Designing an antibody Fv against a charged strand of acylphosphatase

The site on this acylphosphatase, from Vulcanimicrobiota bacterium, poses a chemical problem. An exposed strand carries arginines and acidic residues close together, with a few hydrocarbon side chains between it and a neighboring helix. A binder must cover this mixed surface while compensating for the water it strips from the polar groups.

Target sequence: MRERRNVRIRGGVQGVFFRATVRRIASRYDVHGFVRNVGTDVVEIEAEGAAEVVNAFIADVLAHPPPGARIDDLRSEAVAVLRETGFCVKADLRMRAGE

Starting antibody Fv: VH: QVQLVQSGAEVKKPGSSVKVSCKASGGTSFYRLIGWVRQAPGQGLEWVGSVDTDDGETNYARKFQGRVTITADKSSNIAYMELTSLRFEDTAVYYCARLIREYPSFDSSYYSYIIIVWGQGTTVTVSS VL: QSALTQPPSASGSPGQSVTISCTGTYNDDAYANFFSWYQQHAGKVPKLMIFEVTFRLSGVPDRFSGSKSGNTASLTVSGLQAEDEADYYCSSAIDPDTPLVFGGGTKLTVL

The two are predicted to dock like this:
Amino acid sequence: MRERRNVRIRGGVQGVFFRATVRRIASRYDVHGFVRNVGTDVVEIEAEGAAEVVNAFIADVLAHPPPGARIDDLRSEAVAVLRETGFCVKADLRMRAGE
Amino acid sequence: QVQLVQSGAEVKKPGSSVKVSCKASGGTSFYRLIGWVRQAPGQGLEWVGSVDTDDGETNYARKFQGRVTITADKSSNIAYMELTSLRFEDTAVYYCARLIREYPSFDSSYYSYIIIVWGQGTTVTVSS
Amino acid sequence: QSALTQPPSASGSPGQSVTISCTGTYNDDAYANFFSWYQQHAGKVPKLMIFEVTFRLSGVPDRFSGSKSGNTASLTVSGLQAEDEADYYCSSAIDPDTPLVFGGGTKLTVL
């Protein structure tokens, strides 16, 4: 079953090559979507693919953060499937947590 | 590689106190959420409590309320768990842990902890 | 009496499937979304296998899977191998003041 999840990882996750790490991990999975910085302390990931593959990808990111990263919170939820192709780094989103 | 390195084994008498340390090493910054889990010989895992190192807020399991103090020193990257009025049944391996708060949706106020990084454990033996 | 109830033991032969259950007692069913599973080999520190019911960590073999029905989570190990012999603990939050408890553990024996 095709699923899309939005995941927000909060902590000391910006300025430590987190997005590059996420993109590199994504290359090992059949997932599509994006990664970007949000505000000052969040990395947002959207990942789309087979449900078990999306889950494995997110778990891999959590298990293998870049050196210097600190993961404090994980928030995720299912979102509408967009049938996106590819996995890219998107421009930063200048939002505060919760906005 | 990120590690949590705990202080060495302790042998204590009933009624005394023990303070176990847990240091982050491997080049990472100080962790925000540190927890403690214990395991008595032949028994299961038991949650002890946590500290949020940003504000000093603690959460102690009901069983340990009044006997445990969990603290952290951000400048040294060391967290501590102190357990007082020791009893024979406090004999256990005490693990420190880096906690990640997991929320099941964006708007959830409900969360749990997950633990990916564990310390090696500190054996505390309470013996007369 | 744990807030999370597991069978004390389970067993299977190599190549078989085994399911370990974990039943929670919750005041709010939203907490049933927090089931995690830890593996602990004898003399070793615990290792997170699965979180949020179904998320398998990298390095955990795909023969391990998680599911739930209501307040009961299940860890299924398919194609049992000798190295799967270990203790398995579920965990969850149960209320706002109790963000983590562990089940009593299940000793899995590979026959």
């Amino acid at each position: 079953m095709r699923e899309r999840r939005n995941v927000r990882i909060r902590g000391g996750v910006q300025g430590v090559f987190f997005r590059a790490t996420v993109r590199r991990i994504a290359s090992r999975y059949d997932v599509h979507g994006f990664v970007r910085n949000v505000g000052t302390d969040v990395v947002e990931i959207e990942a789309e693919g087979a449900a078990e593959v999306v889950n494995a990808f997110i778990a891999d990111v959590l298990a293998h953060p870049p050196p210097g990263a600190r993961i404090d919170d994980l928030r995720s939820e299912a979102v509408a499937v967009l049938r996106e192709t590819g996995f890219c780094v998107k421009a930063d989103l200048r939002m505060r947590a919760g906005e | 590689q990120v590690q949590l390195v705990q202080s060495g084994a302790e042998v204590k008498k009933p009624g005394s106190s023990v303070k176990v340390s847990c240091k982050a090493s491997g080049g990472t910054s100080f962790y925000r959420l540190i927890g403690w889990v214990r395991q008595a010989p032949g028994q299961g895992l038991e949650w002890v409590g946590s500290v949020d190192t940003d504000d000093g807020e603690t959460n102690y399991a009901r069983k340990f309320q009044g006997r445990v103090t969990i603290t952290a020193d951000k400048s040294s990257n060391i967290a501590y768990m102190e357990l007082t009025s020791l009893r024979f049944e406090d004999t256990a391996v005490y693990y420190c842990a880096r906690l990640i708060r997991e929320y099941p949706s964006f708007d959830s106020s409900y969360y749990s902890y997950i633990i990916i990084v564990w310390g090696q454990g500190t054996t505390v033996t309470v013996s007369s | 009496q744990s807030a999370l109830t597991q069978p004390p033991s389970a067993s299977g032969s190599p190549g078989q499937s085994v399911t370990i259950s974990c039943t929670g007692t919750y005041n709010d069913d939203a907490y049933a979304n927090f089931f995690s599973w830890y593996q602990q080999h004898a003399g070793k520190v615990p290792k997170l296998m699965i979180f949020e019911v179904t998320f398998r960590l990298s390095g955990v073999p795909d023969r391990f899977s998680g599911s739930k029905s209501g307040n009961t989570a299940s860890l299924t190990v398919s194609g049992l191998q000798a190295e799967d012999e270990a203790d398995y603990y579920c965990s969850s939050a149960i209320d706002p003041d109790t963000p983590l408890v562990f089940g009593g553990g299940t000793k899995l024996t590979v026959l």

The prefixes H: and L: mark the binder's heavy and light chains, and unprefixed residues belong to the target. Numbering runs sequentially along each chain, without an antibody numbering scheme. All structures and binding effects here are computed, and none has been tested by experiment. Each mutant is made from, and compared with, the baseline: the best design up to that point.

1. H:S108R changes a CDR-H3 serine whose backbone hydrogen-bonds to Arg75. The mutant is a far poorer predicted binder and is discarded. The new arginine lies against Arg75 and brings its positive charge close to both that residue and Arg10, so repulsion is a likely cause. H:Phe106 also loses its backbone hydrogen bond to Glu77, and L:Phe51 loses contact with Ala59.

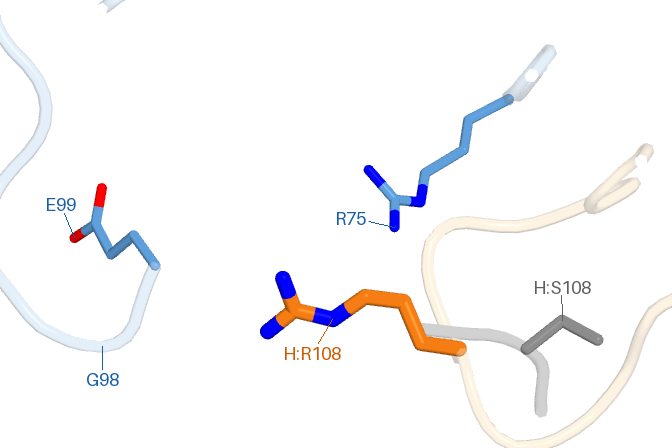
H:S108R near Arg75, with the old side chain in gray, the new one in orange and target residues in blue. Each close-up shows one of several predicted models, with close polar atoms joined by dashes; the text follows the consensus of the predictions, so the two can differ.

2. H:R32I replaces a CDR-H1 arginine that rests against Asp72. Computed binding is essentially unchanged, and the baseline stays. Isoleucine makes the same contact, suggesting that the positive charge contributes little overall. Elsewhere, H:Arg98 now sits near Arg70 and H:Arg101 near Arg10, both pairings of like charges.

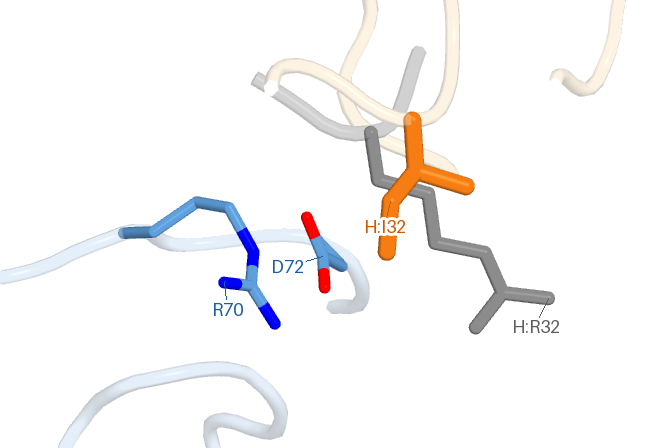
H:R32I with the target's Arg70 and Asp72.

3. H:F30Y adds a hydroxyl to a CDR-H1 ring that only grazes Arg70. This is predicted to be advantageous, and the mutant becomes the baseline. Tyrosine settles more fully against Arg70. An aromatic ring with a polar tip is a plausible partner for an exposed arginine, which may explain the gain in this background.

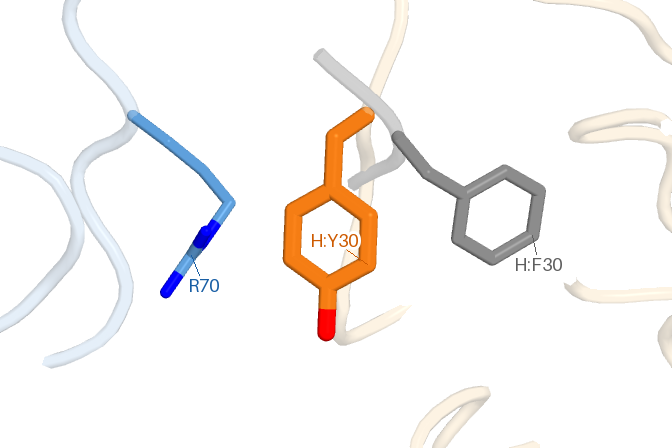
H:F30Y with the target's Arg70.

4. H:I100N and H:P104L alter CDR-H3 together: the isoleucine contacts Ile71 and Asp73, while the proline brushes Ser76. Computed binding goes down steeply, and neither mutation is kept. The complex can no longer be modeled reliably, so there are no new contacts to read. Either the loss of a hydrophobic side chain or the loss of proline's backbone restraint could be responsible.

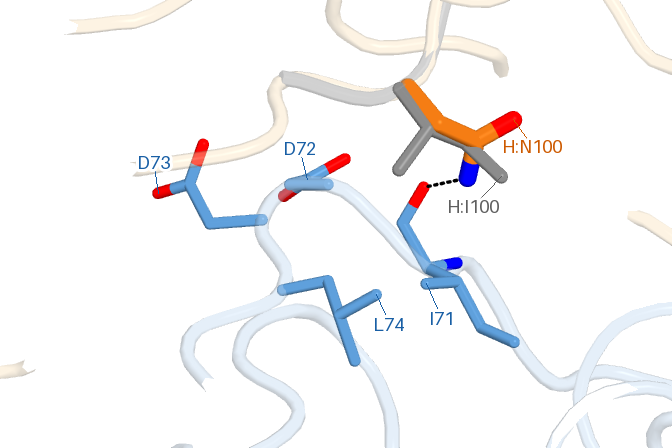
H:I100N with the target strand from Ile71 to Leu74.

5. H:I100V shortens the same isoleucine, which lies against Ile71 and Asp73, by one carbon. The mutation is predicted to be tolerated, with no clear gain, so the baseline is retained. Valine preserves both contacts, probably because it too is nonpolar and branched at the beta carbon. H:Arg32 and H:Arg101 come near the like charge of Arg10 without an evident net cost.

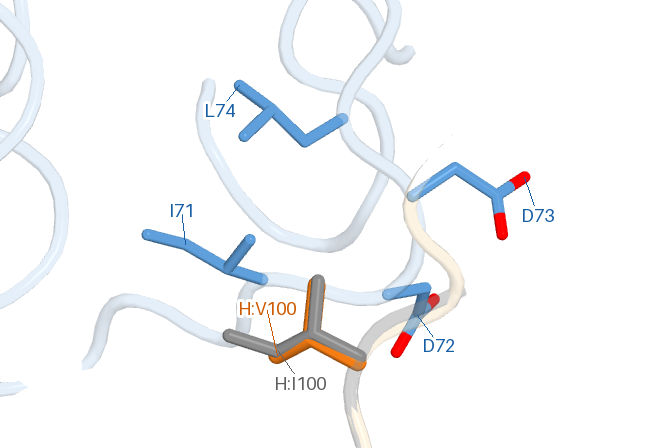
H:I100V with the target's Ile71, Asp72, Asp73 and Leu74.

6. L:S58V changes a CDR-L2 serine that touches Asp60 on the helix. The mutant is expected to be a weaker binder and is set aside. Valine still touches Asp60, and H:Ser105 gains a backbone hydrogen bond to Arg75, so the contacts alone do not explain the decline. One possibility is that a bulkier group hinders hydration of the carboxylate.

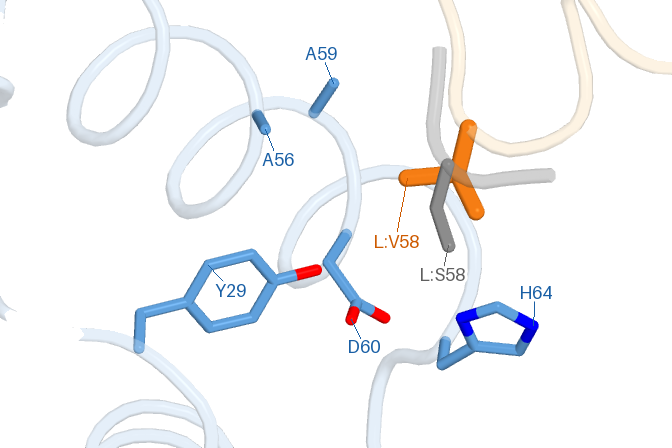
L:S58V with the target's Ala56, Ala59, Asp60 and His64.

7. L:S58N puts a polar amide in place of that serine next to Asp60. Computed binding goes down, and serine stays. Asparagine keeps the Asp60 contact and also reaches His64, to no benefit. Since a polar and a nonpolar replacement both fare worse, the small size of serine may be what suits this spot.

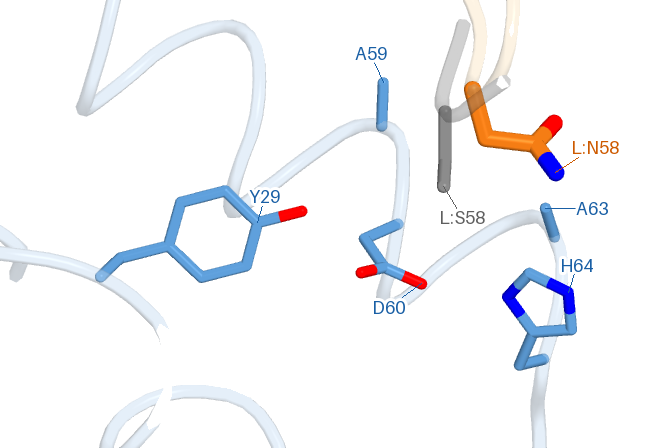
L:S58N with the target's Asp60, Ala63 and His64.

8. H:I100L is combined with L:F51I. The heavy-chain isoleucine contacts Ile71 and Asp73, and the light-chain framework phenylalanine covers Ala59, Leu62 and Leu74. The pair is predicted to be severely damaging and is dropped. H:Leu100 keeps Ile71 but trades Asp73 for Asp72, while L:Ile51 retains only a glancing contact with Leu74. L:Phe55 and L:Ser58 pick up Ala59, but H:Ile116 leaves Leu62, L:Phe55 leaves Arg5, and H:Phe106 loses its backbone bond to Glu77. Uncovering the hydrophobic patch between helix and strand is a likely cause, though the blame cannot be divided between the mutations.

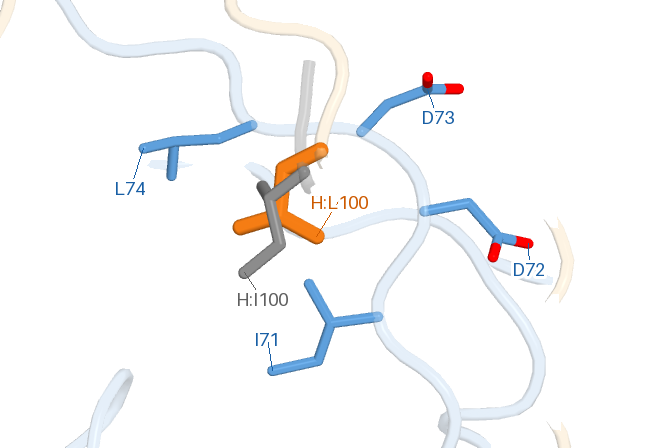
H:I100L with the target's Ile71, Asp72, Asp73 and Leu74.

9. H:I100T introduces a hydroxyl where isoleucine meets Ile71 and Asp73. The result is a much poorer predicted binder, which is not carried forward. Threonine hydrogen-bonds to the backbone of Ile71 but gives up the side-chain packing. Threonine and the tolerated valine have nearly the same shape, so polarity is the likely problem: a new hydrogen bond need not repay a lost hydrophobic contact.

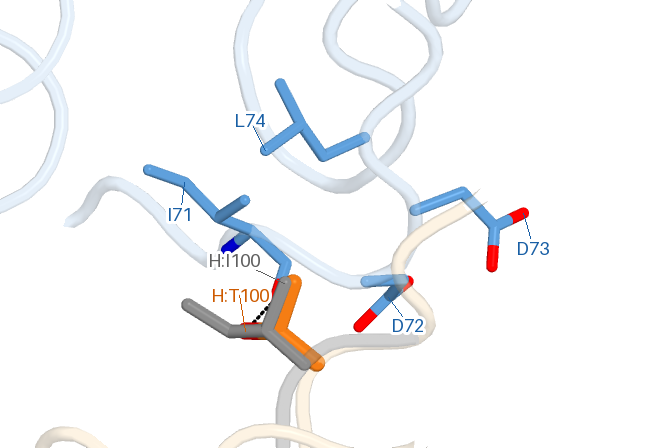
H:I100T with the target strand from Ile71 to Leu74.

10. H:Y103N replaces a CDR-H3 tyrosine that lies over Asp73 and Arg75 and pairs with Leu74 through the backbone. Computed binding goes down sharply, so tyrosine stays. No trustworthy bound arrangement emerges for the mutant. Asparagine has the same backbone groups, which suggests that the broad ring is needed to hold the loop against the strand.

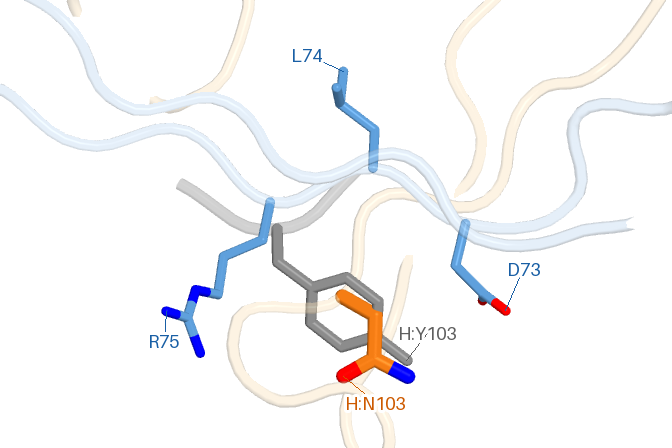
H:Y103N with the target's Asp73, Leu74 and Arg75.

11. H:Y103I and H:F106Y change two CDR-H3 aromatics. The tyrosine covers Asp73 and Arg75 and bonds to the Leu74 backbone; the phenylalanine touches Arg8 and Glu77, with its backbone bonded to Arg75 and Glu77. This mutant is expected to be a far weaker binder and is rejected. H:Ile103 keeps Leu74 and Arg75 but loses Asp73, while H:Tyr106 only skims Arg8 and Arg75. The H:Ser108 bond to Arg75 and the L:Phe51 contact with Leu74 also disappear. This part of the loop seems to loosen, and either mutation could contribute.

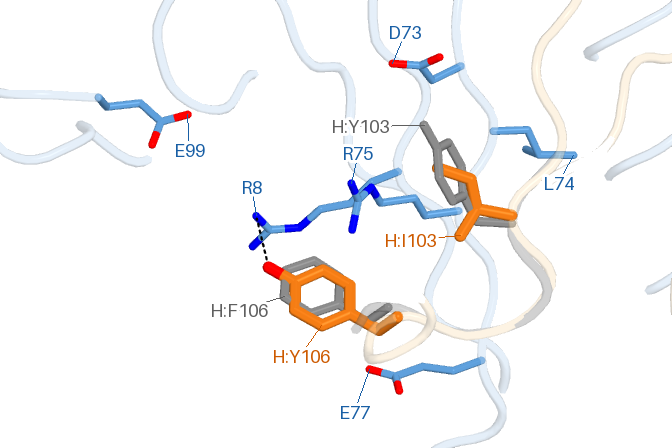
H:Y103I and H:F106Y with the target's Arg8, Asp73, Leu74, Arg75 and Glu77.

12. H:I116N alters an isoleucine, late in CDR-H3, that rests on Leu62. The mutation is predicted to be damaging, and the baseline holds. Asparagine makes no lasting contact with the target, presumably because an amide is a poor partner for leucine. A new backbone hydrogen bond from H:Ser105 to Arg75 does not make up the difference.

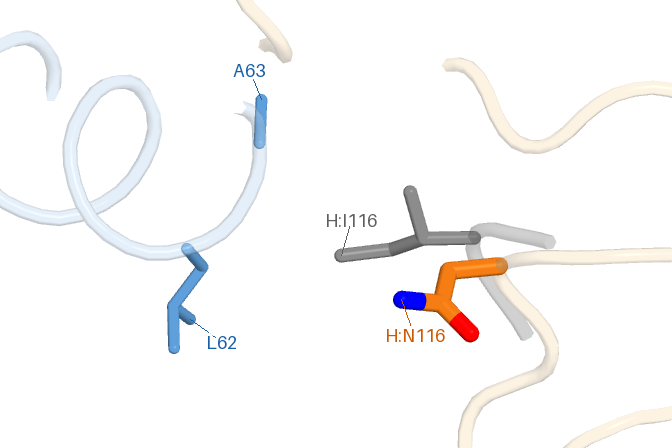
H:I116N with the target's Leu62 and Ala63.

13. H:F106Y now appears alone, at the phenylalanine that touches Arg8 and Glu77 and bonds through its backbone to Arg75 and Glu77. It is a poorer predicted binder and is not kept. Tyrosine preserves these contacts and even adds a hydrogen bond to Arg8, so they offer no clear explanation; its extra length or the cost of dehydrating the hydroxyl may matter. The decline is milder than in mutant 11, implying that H:Y103I adds harm there.

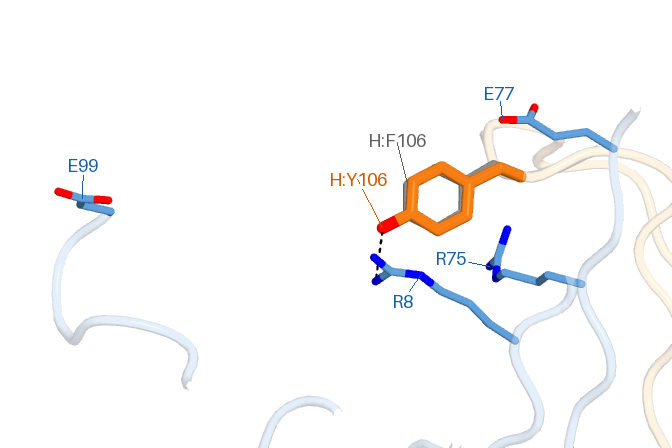
H:F106Y with the target's Arg8, Arg75 and Glu77.

14. H:F106L exchanges the same ring, lying against Arg8 and Glu77, for an aliphatic side chain. Computed binding goes up, making this the new baseline. Leucine keeps the backbone bonds to Arg75 and Glu77 and nestles among Asn6, Arg8, Arg75 and Glu77. Charged side chains have hydrocarbon stems, and a compact nonpolar residue may fit among them better than either aromatic ring.

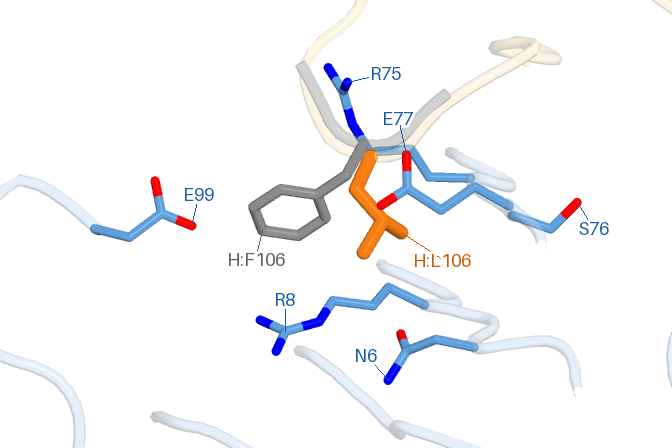
H:F106L with the target's Asn6, Arg8, Arg75, Ser76 and Glu77.

15. H:L33Y in CDR-H1 comes with H:E102L in CDR-H3. The old leucine only just reaches Asp72, and the glutamate has a similarly faint contact with Leu74. The mutant is expected to be a stronger binder, and both mutations enter the baseline. H:Tyr33 now lies against Asp72, H:Leu102 meets Leu74, and H:Ile100 gains Leu62. Meanwhile H:Arg101 loses a salt bridge with Asp73, and L:Phe51 loses Leu74. Fuller packing and the removal of a charge beside Leu74 could outweigh these losses, but neither mutation can be credited separately.

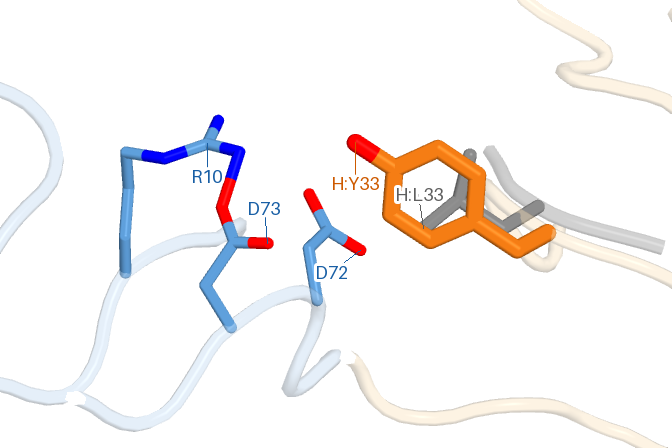
H:L33Y with the target's Arg10, Asp72 and Asp73.

16. H:Y30F removes the hydroxyl from a tyrosine that, in the current baseline, both touches and hydrogen-bonds to Arg70. Computed binding stays about level, and tyrosine is retained. Phenylalanine makes only marginal contact with Arg70. The advantage seen in mutant 3 therefore seems to depend on the rest of the interface, and the contacts do not show why.

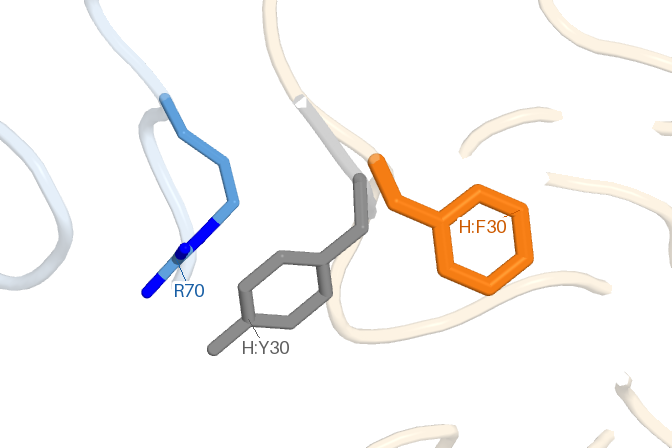
H:Y30F with the target's Arg70.

17. H:Y30W and H:R98I replace the tyrosine bonded to Arg70 and a CDR-H3 arginine that hydrogen-bonds to the Ile71 backbone. Together they are predicted to be tolerated, with no clear gain, and neither is adopted. Tryptophan merely brushes Arg70, and H:Ile98 has no persistent target contact. H:Ile100 regains Asp73 while H:Ile116 loses Leu62. Both lost hydrogen bonds appear dispensable here, although opposing effects could be canceling.

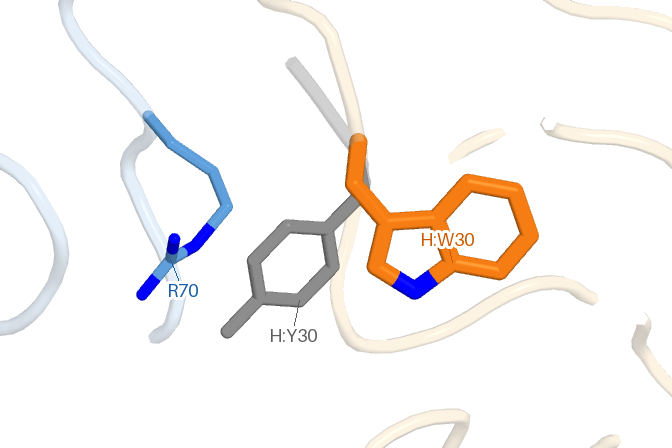
H:Y30W with the target's Arg70.

The best design overall is mutant 15, carrying H:F30Y, H:L33Y, H:E102L and H:F106L. It is a far better predicted binder than the starting Fv, and its interface is modeled with confidence.

Final sequence: VH: QVQLVQSGAEVKKPGSSVKVSCKASGGTSYYRYIGWVRQAPGQGLEWVGSVDTDDGETNYARKFQGRVTITADKSSNIAYMELTSLRFEDTAVYYCARLIRLYPSLDSSYYSYIIIVWGQGTTVTVSS VL: QSALTQPPSASGSPGQSVTISCTGTYNDDAYANFFSWYQQHAGKVPKLMIFEVTFRLSGVPDRFSGSKSGNTASLTVSGLQAEDEADYYCSSAIDPDTPLVFGGGTKLTVL

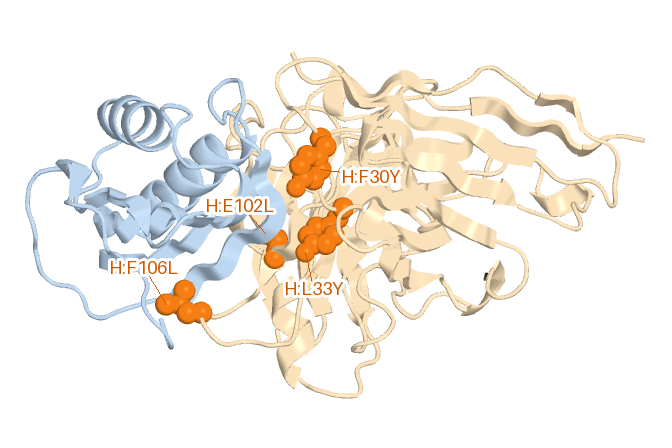
The final complex, with the target in pale blue, the binder in pale orange and side chains that differ from the start as orange spheres.

For this target, the predictions favor a CDR-H3 that follows the strand through backbone hydrogen bonds: H:Arg101 with Asp72 and Leu74, H:Tyr103 with Leu74, H:Ser105 with Ser76, and H:Leu106 and H:Ser108 with the Arg75 end. Around that pairing, they favor a broad ring at H:103 over Asp73 and Arg75, and a compact hydrophobe at H:106, where leucine outperforms phenylalanine and tyrosine.

The patch formed by Leu62, Ile71 and Leu74 appears to want nonpolar partners: isoleucine or valine at H:100 and isoleucine at H:116. H:Leu102 and H:Tyr33 are favored as a pair, and L:Phe51 is worth keeping, though it is never varied alone. Small serine suits L:58 beside Asp60. Positions H:30 and H:32 look more permissive, with tyrosine at H:30 helping in one background.

The predictions argue against polar residues at H:100 and H:116, losing the ring at H:103, enlarging L:58, and placing arginine at H:108 beside Arg10 and Arg75. Charged as this site is, the modeled gains accompany closer packing, and an added hydrogen bond is no guarantee of improvement.